Engineer: What is the target?

Analyst: RecX from Gammaproteobacteria, a regulator of the recombination protein RecA. The sequence may cover just one domain.

Engineer: The target reads: MSKSFRDLNSDLFDSKDSKFLDPKYARKKAMDFLALREYGQKELINKLRSKGFSDEVSSSVVERLTEDGLQNDSRFIESFIRSRIKQGKGQLKITQELEQKNLPSQSIFRALDNLDMNWLELAHEVRIKKFGNNLPADFNKKAKQIRFLQSRGFENEIIRKILN

The starting minibinder reads: MSKSLEDLIKELKKAAREVAEDGSFEDFAEKFFEIKEKYPDVDDLYEIWPHLRGTYRALRELEDEDDDEDDEDEDEDED

This is the structural model for those sequences.
Amino acid sequence: MSKSFRDLNSDLFDSKDSKFLDPKYARKKAMDFLALREYGQKELINKLRSKGFSDEVSSSVVERLTEDGLQNDSRFIESFIRSRIKQGKGQLKITQELEQKNLPSQSIFRALDNLDMNWLELAHEVRIKKFGNNLPADFNKKAKQIRFLQSRGFENEIIRKILN
Amino acid sequence: MSKSLEDLIKELKKAAREVAEDGSFEDFAEKFFEIKEKYPDVDDLYEIWPHLRGTYRALRELEDEDDDEDDEDEDEDED
């Protein structure tokens, strides 16, 4: 069923203002975002604000979603970590990115500890994908690989174990 | 995964096929909570959530939305 021309005109004027004050509409938009990925609480509030919802509506809607368990910071942190691991990022880079999103370091470290990730194995896989199976034959090639693994956020202790 | 969680997800997928094609994720979640009442021993939404989202995304053929931050292969990649 298609909308009529009159319906579209009415929606453009009155519903634009009322939609951004309507908590039910805000909740539907927030759930649309959550369908695509996990969000941090502050991040989701800011996302709604960026779409035009008032500060009050954005905060109250997202806080209710948190109470209902549909938004959860710990779940977001874990999802983010797993996504960045798939991208070949190391623990330092992941922590830095999560801290930039204003998530508490204690929550980040707890999530990393619970994951029990083998960072050495990941760094091995990332190096091989980038440079091939053989270890570097000379100092200049070794330095290049060290800088690359550092840029991916692997700890120097891990890099030493791979290239030492 | 537990048998109860497997049964819950199976029932959710069946119910999802009965929901209208244009149903929102909120509509889908409401249906999920109705079904979940039949499975009281599956009480941790934390464990269920990836399956709920994955089922909905598959039904709607949606792709993941990442943060707008990408791999910066800013380079130290030398030619």
């Amino acid at each position: 069923m298609s909308k009529s021309f009159r319906d579209l005109n009415s929606d453009l004027f009155d519903s634009k203002d009322s939609k951004f004050l309507d908590p039910k509409y805000a909740r539907k938009k927030a759930m649309d975002f959550l369908a695509l990925r996990e969000y941090g609480q502050k991040e989701l509030i800011n996302k709604l604000r960026s779409k035009g919802f008032s500060d009050e509506v954005s905060s109250s809607v997202v806080e209710r979603l948190t109470e209902d368990g549909l938004q959860n910071d710990s779940r977001f942190i874990e999802s983010f970590i797993r996504s960045r691991i798939k991208q070949g990022k190391g623990q330092l880079k992941i922590t830095q990115e999560l801290e930039q999103k204003n998530l508490p370091s204690q929550s980040i470290f707890r999530a990393l500890d619970n994951l029990d990730m083998n960072w050495l194995e990941l760094a091995h896989e990332v190096r091989i994908k980038k440079f091939g199976n053989n270890l570097p034959a000379d100092f200049n090639k070794k330095a290049k690989q060290i800088r690359f693994l550092q840029s991916r956020g692997f700890e120097n202790e891990i890099i030493r174990k791979i290239l030492n | 995964m537990s048998k109860s969680l497997e049964d819950l997800i199976k029932e959710l997928k069946k119910a999802a096929r009965e929901v209208a094609e244009d149903g929102s994720f909120e509509d889908f979640a409401e249906k999920f909570f109705e079904i979940k009442e039949k499975y009281p021993d599956v009480d941790d939404l934390y464990e269920i959530w990836p399956h709920l989202r994955g089922t909905y995304r598959a039904l709607r053929e949606l792709e993941d939305e990442d943060d707008d931050e990408d791999d910066e292969d800013e380079d130290e990649d030398e030619d």

Where is the site?

Analyst: Binder helices 2 and 3 meet a RecX helix bearing M31, L34 and A35, the loop after it, and a stretch around L70 and R75. An acidic binder tail trails beyond them. Every structure and effect on binding here comes from computation rather than experiment.

Engineer: Take the binder's F25->L, in helix 2. The phenylalanine rests on RecX's M31, L34 and A35.

Analyst: That is expected to hurt, and no reliable pose emerges. Leucine is probably too small to cover this hydrophobic patch.

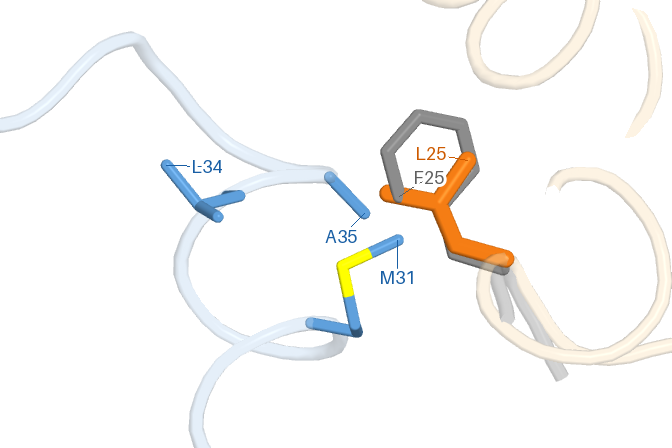
F25->L beside target M31, L34 and A35, with the old side chain gray, the new one orange and target residues blue. Throughout, dashed lines are the polar contacts of just the one model drawn; only those that persist from model to model count as bonds in the text.

Engineer: What about E26->L with E78->D? In helix 2, E26 touches target M31 and pairs with R27. The tail's E78 has a backbone hydrogen bond to target K144.

Analyst: This mutant is more likely to bind, by the model, and becomes the best design so far. The pose shifts: L26 lies against RecX's R27, K28 and M31, D78 pairs with K130, and binder S24 reaches K28, while binder D67 loses its salt bridge to R37. Nonpolar packing may outweigh the lost charge pairs, though neither substitution is isolated.

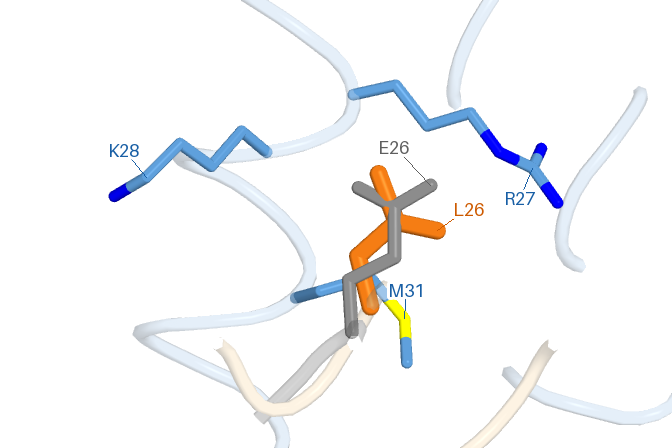
E26->L with target R27, K28 and M31.

Engineer: Next come D27->E and D68->A. Helix 2's D27 has no lasting contact. The tail's D68 pairs with target R37 but sits near E43.

Analyst: The pair is predicted to be helpful, so both carry forward. In a shifted pose, E27 remains uninvolved and A68 grazes RecX's S83, R84 and Q87. Relief of repulsion from E43 is one possible reason.

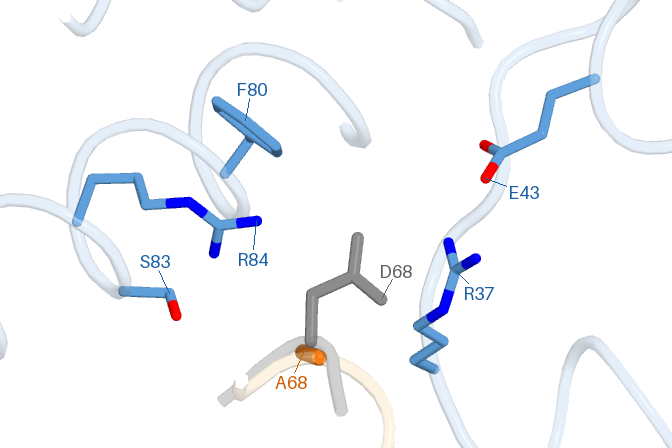
D68->A near target R37, E43, S83 and R84.

Engineer: And S24->V with L26->F? S24, in the loop before helix 2, touches target K28, and L26 touches R27, K28 and M31.

Analyst: It is much less likely to bind, by the model, with no trustworthy placement. Either bulkier side chain could crowd the area around RecX's K28.

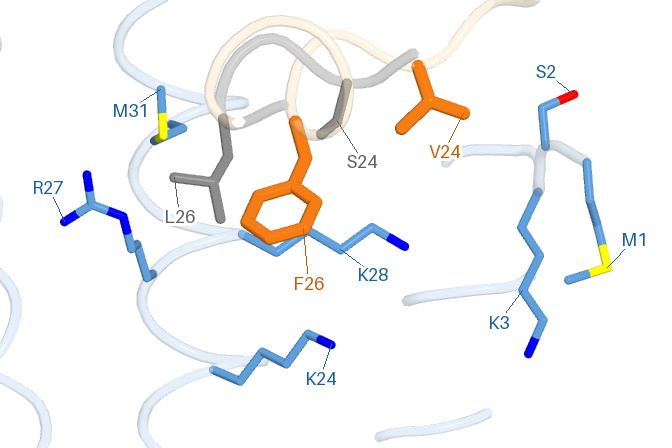
S24->V and L26->F near target R27, K28 and M31.

Engineer: How does D73->Y fare? That tail aspartate forms a salt bridge with target R152.

Analyst: It is predicted to be harmless, but no gain, so it is not kept. Tyrosine lies against RecX's Q87 and R152 and hydrogen-bonds to the backbone of Q87 and G88, perhaps an even trade.

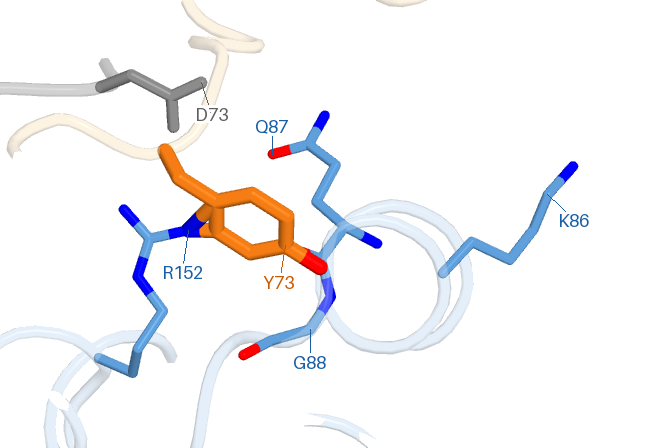
D73->Y with target Q87, G88 and R152.

Engineer: Consider R53->E with D73->E. From helix 3, R53 hydrogen-bonds to the target backbone at L34, A35 and L36 and touches R37. D73 pairs with R152.

Analyst: These are expected to hurt badly, and the model cannot settle on a pose. I suspect position 53, since glutamate cannot donate hydrogen bonds to backbone carbonyls, while D73->E conserves charge.

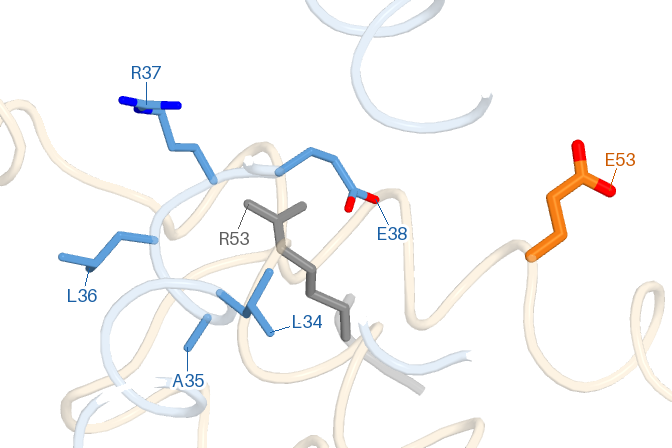
R53->E, laid onto the earlier design's pose, beside target L34, A35, L36 and R37.

Engineer: What of D67->V and E72->D in the tail? D67 only brushes target R37, and E72 pairs with K89 while close to E97.

Analyst: Predicted binding hardly changes, and neither is kept. The pose moves, V67 meets RecX's R37, and D72 pairs with K101. A flexible tail may simply exchange partners.

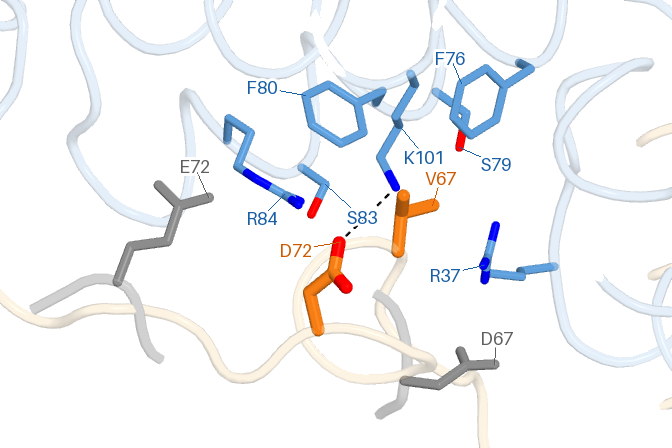
D67->V and E72->D near target R37 and K101, with the old binder laid onto the new pose.

Engineer: Now L26->D with E65->N. L26 lies along target R27, K28 and M31, and the tail's E65 against L36 and R37.

Analyst: The combination is predicted to be very harmful. D26 keeps RecX's M31 and forms a salt bridge with R27, but in the shifted pose neither it nor binder S24 touches K28, and N65 loses hold. Position 26 seems to prefer leucine's packing to a charge pair, although N65 may share the blame.

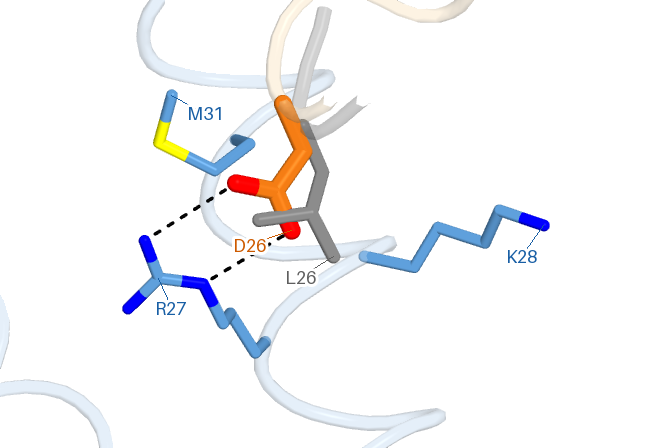
L26->D with target R27, K28 and M31.

Engineer: Suppose we take S24->Q and L62->D. S24 touches target K28, and L62, in the loop after helix 3, skims A35 and L36.

Analyst: Binding becomes far less likely, by the model, and no convincing complex forms. Glutamine may crowd RecX's K28, or aspartate may sit poorly beside nonpolar residues.

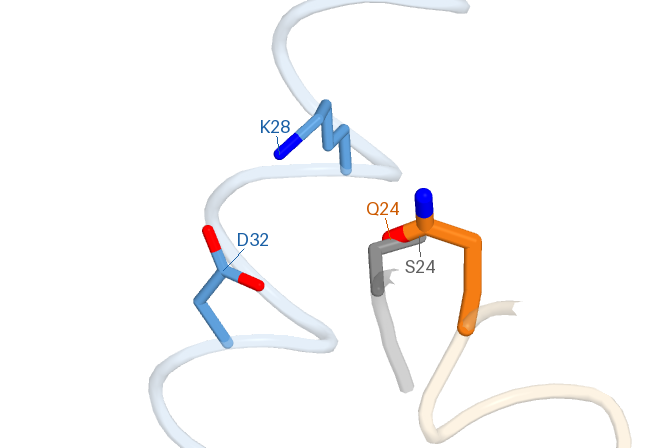
S24->Q near target K28 and D32.

Engineer: And R53->K with L62->H? R53 bonds to the target backbone from L34 to L36, which L62 just reaches.

Analyst: That is expected to hurt severely, again without a dependable pose. Lysine keeps the charge but lacks arginine's broad array of hydrogen-bond donors, which could explain it. Losing the binder's L62 could too.

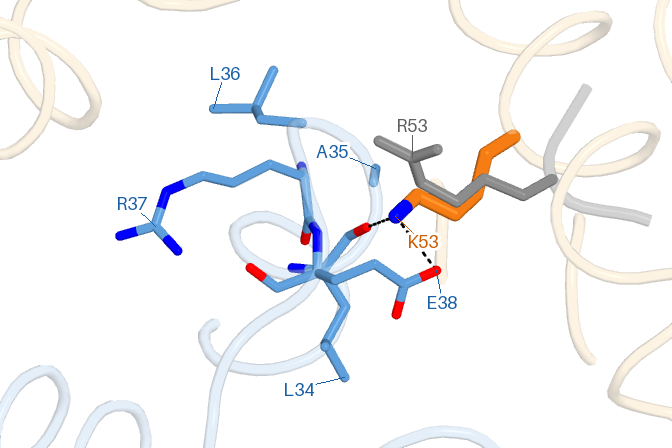
R53->K beside target L34, A35, L36 and R37.

Engineer: What about L26->F with E69->D? L26 contacts target R27, K28 and M31, while the tail's E69 grazes Q87.

Analyst: By the model, this mutant is much less likely to bind. F26 keeps those partners and adds RecX's K24, and binder E65 gains a backbone hydrogen bond with L36. However, binder S24 loses K28 and D69 makes no stable contact. Both mutants with F26 fare badly, suggesting the ring fits poorly despite touching more.

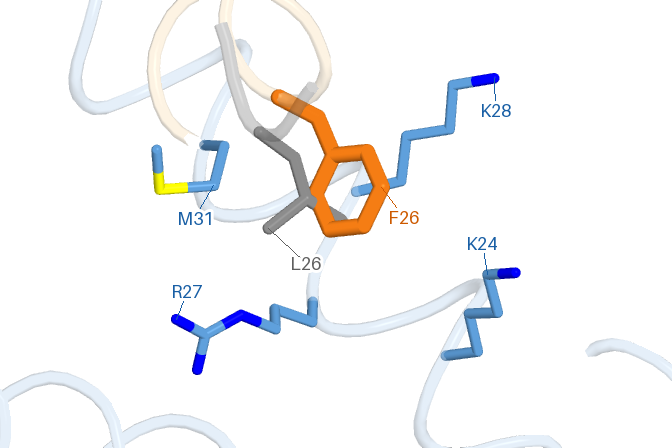
L26->F with target K24, R27, K28 and M31.

Engineer: Take A29->I alone. This helix 2 alanine only just reaches target M31.

Analyst: It is expected to help, and joins the best design so far. Isoleucine contacts both M31 and L70 of RecX, probably filling a hydrophobic gap between them. The pose adjusts, costing binder R53 its bond to the L34 backbone.

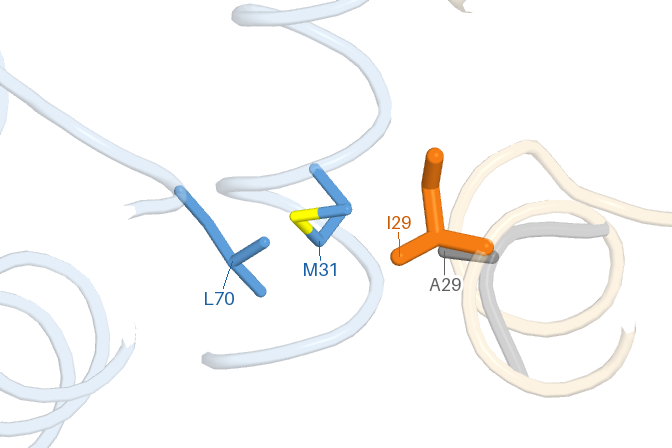
A29->I with target M31 and L70.

Engineer: How about E72->D with D73->Y? Neither tail residue now holds on to the target.

Analyst: Together they are predicted to be neutral and are left out. Neither new residue finds a partner, which likely explains it, though a shift brings binder D70 near RecX's like-charged E43.

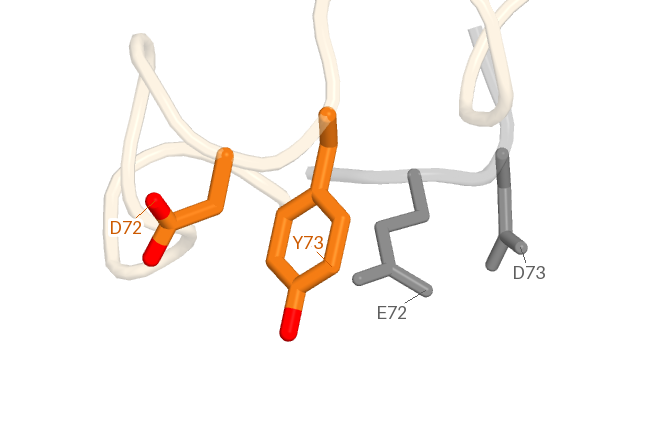
E72->D and D73->Y, with the old binder laid onto the new pose and no target residue close enough to draw.

Engineer: Next, W49->L with E69->F. Helix 3's W49 hydrogen-bonds to target E38 and rests on L70 and R75. E69 has no regular partner.

Analyst: The pair is predicted to be harmful. L49 retains RecX's L70 and R75 but not the E38 bond, while F69 finds R37, F76, S79, F80 and S83. As the pose shifts, binder P50 and R53 gain contacts, but L26, F33 and Y46 lose target R27, L70 and S74 respectively. Tail packing apparently cannot replace the tryptophan.

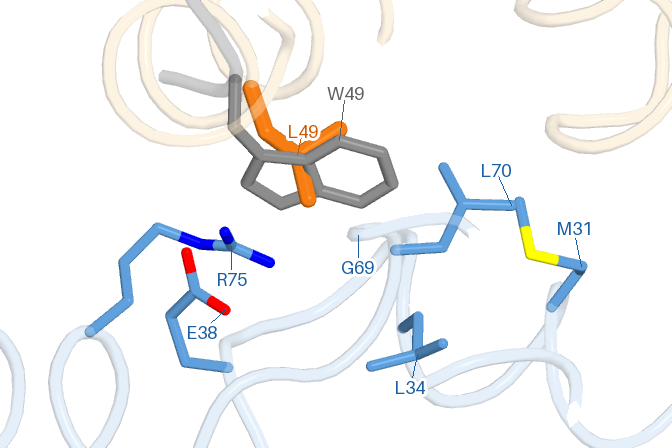
W49->L near target E38, L70 and R75.

Engineer: And Y56->W with E72->D? Helix 3's Y56 sits on target A35, and E72 is unengaged.

Analyst: This is expected to hurt greatly. The pose changes, W56 scarcely reaches RecX's A35, binder F25 loses L34, and D72 stays free. Since E72->D appears in two neutral mutants, the larger ring is the likelier cause.

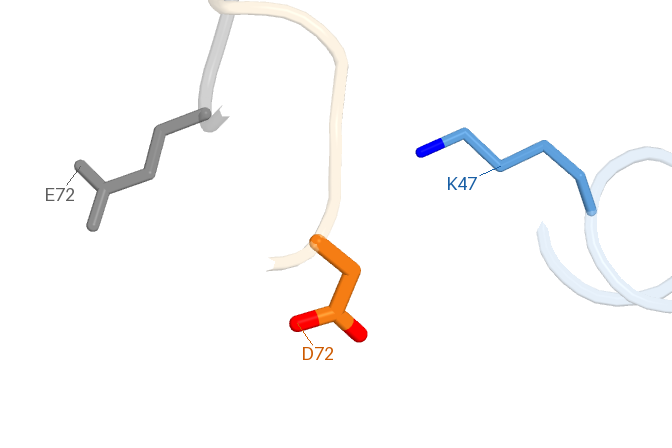
E72->D near target K47, with the old binder laid onto the new pose.

Engineer: What about I9->L in helix 1 and D64->T in the tail? Neither has a persistent target contact.

Analyst: The model finds binding about as likely, so neither is adopted. Both remain off the interface. With a shift, binder R53 regains the backbone of RecX's L34 while binder R57 loses that of A35, changes that may cancel.

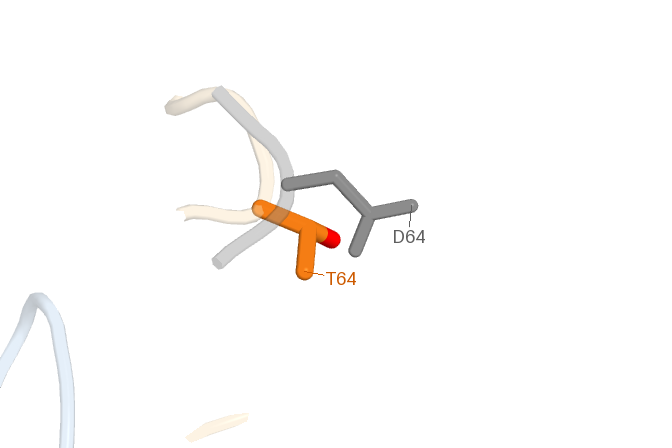
D64->T, with no target residue close enough to draw.

Engineer: Which design is best overall?

Analyst: The one carrying E26->L, D27->E, A29->I, D68->A and E78->D. By the model, it is far more likely to bind than the start, with a confidently predicted interface. Its sequence is: MSKSLEDLIKELKKAAREVAEDGSFLEFIEKFFEIKEKYPDVDDLYEIWPHLRGTYRALRELEDEDDAEDDEDEDEDDD

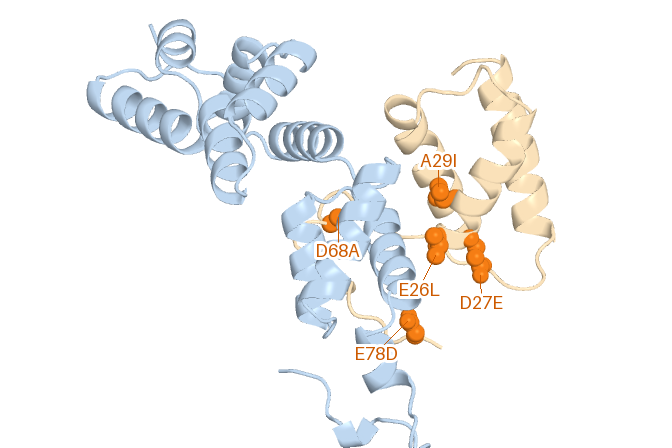
The final complex, with the target pale blue, the binder pale orange and side chains that differ from the start as orange spheres.

Engineer: So what does RecX want from a binder?

Analyst: The predictions favor a fitted hydrophobic face on helix 2: F25 over target M31, L34 and A35, L26 along R27 and K28, and I29 between M31 and L70, with F33 also on L70. On helix 3, they favor W49 bonding to target E38, Y56 on A35, and R53 gripping the backbone at A35 and L36. The binder's R57 shares that grip and its Y46 bonds to target E78, though neither is varied.

They disfavor shrinking binder position 25 and, judging from paired substitutions, shrinking 49, enlarging 24 or 56, an acid or ring at 26, and replacing R53 or L62. New contacts from the acidic tail bring little predicted benefit on their own.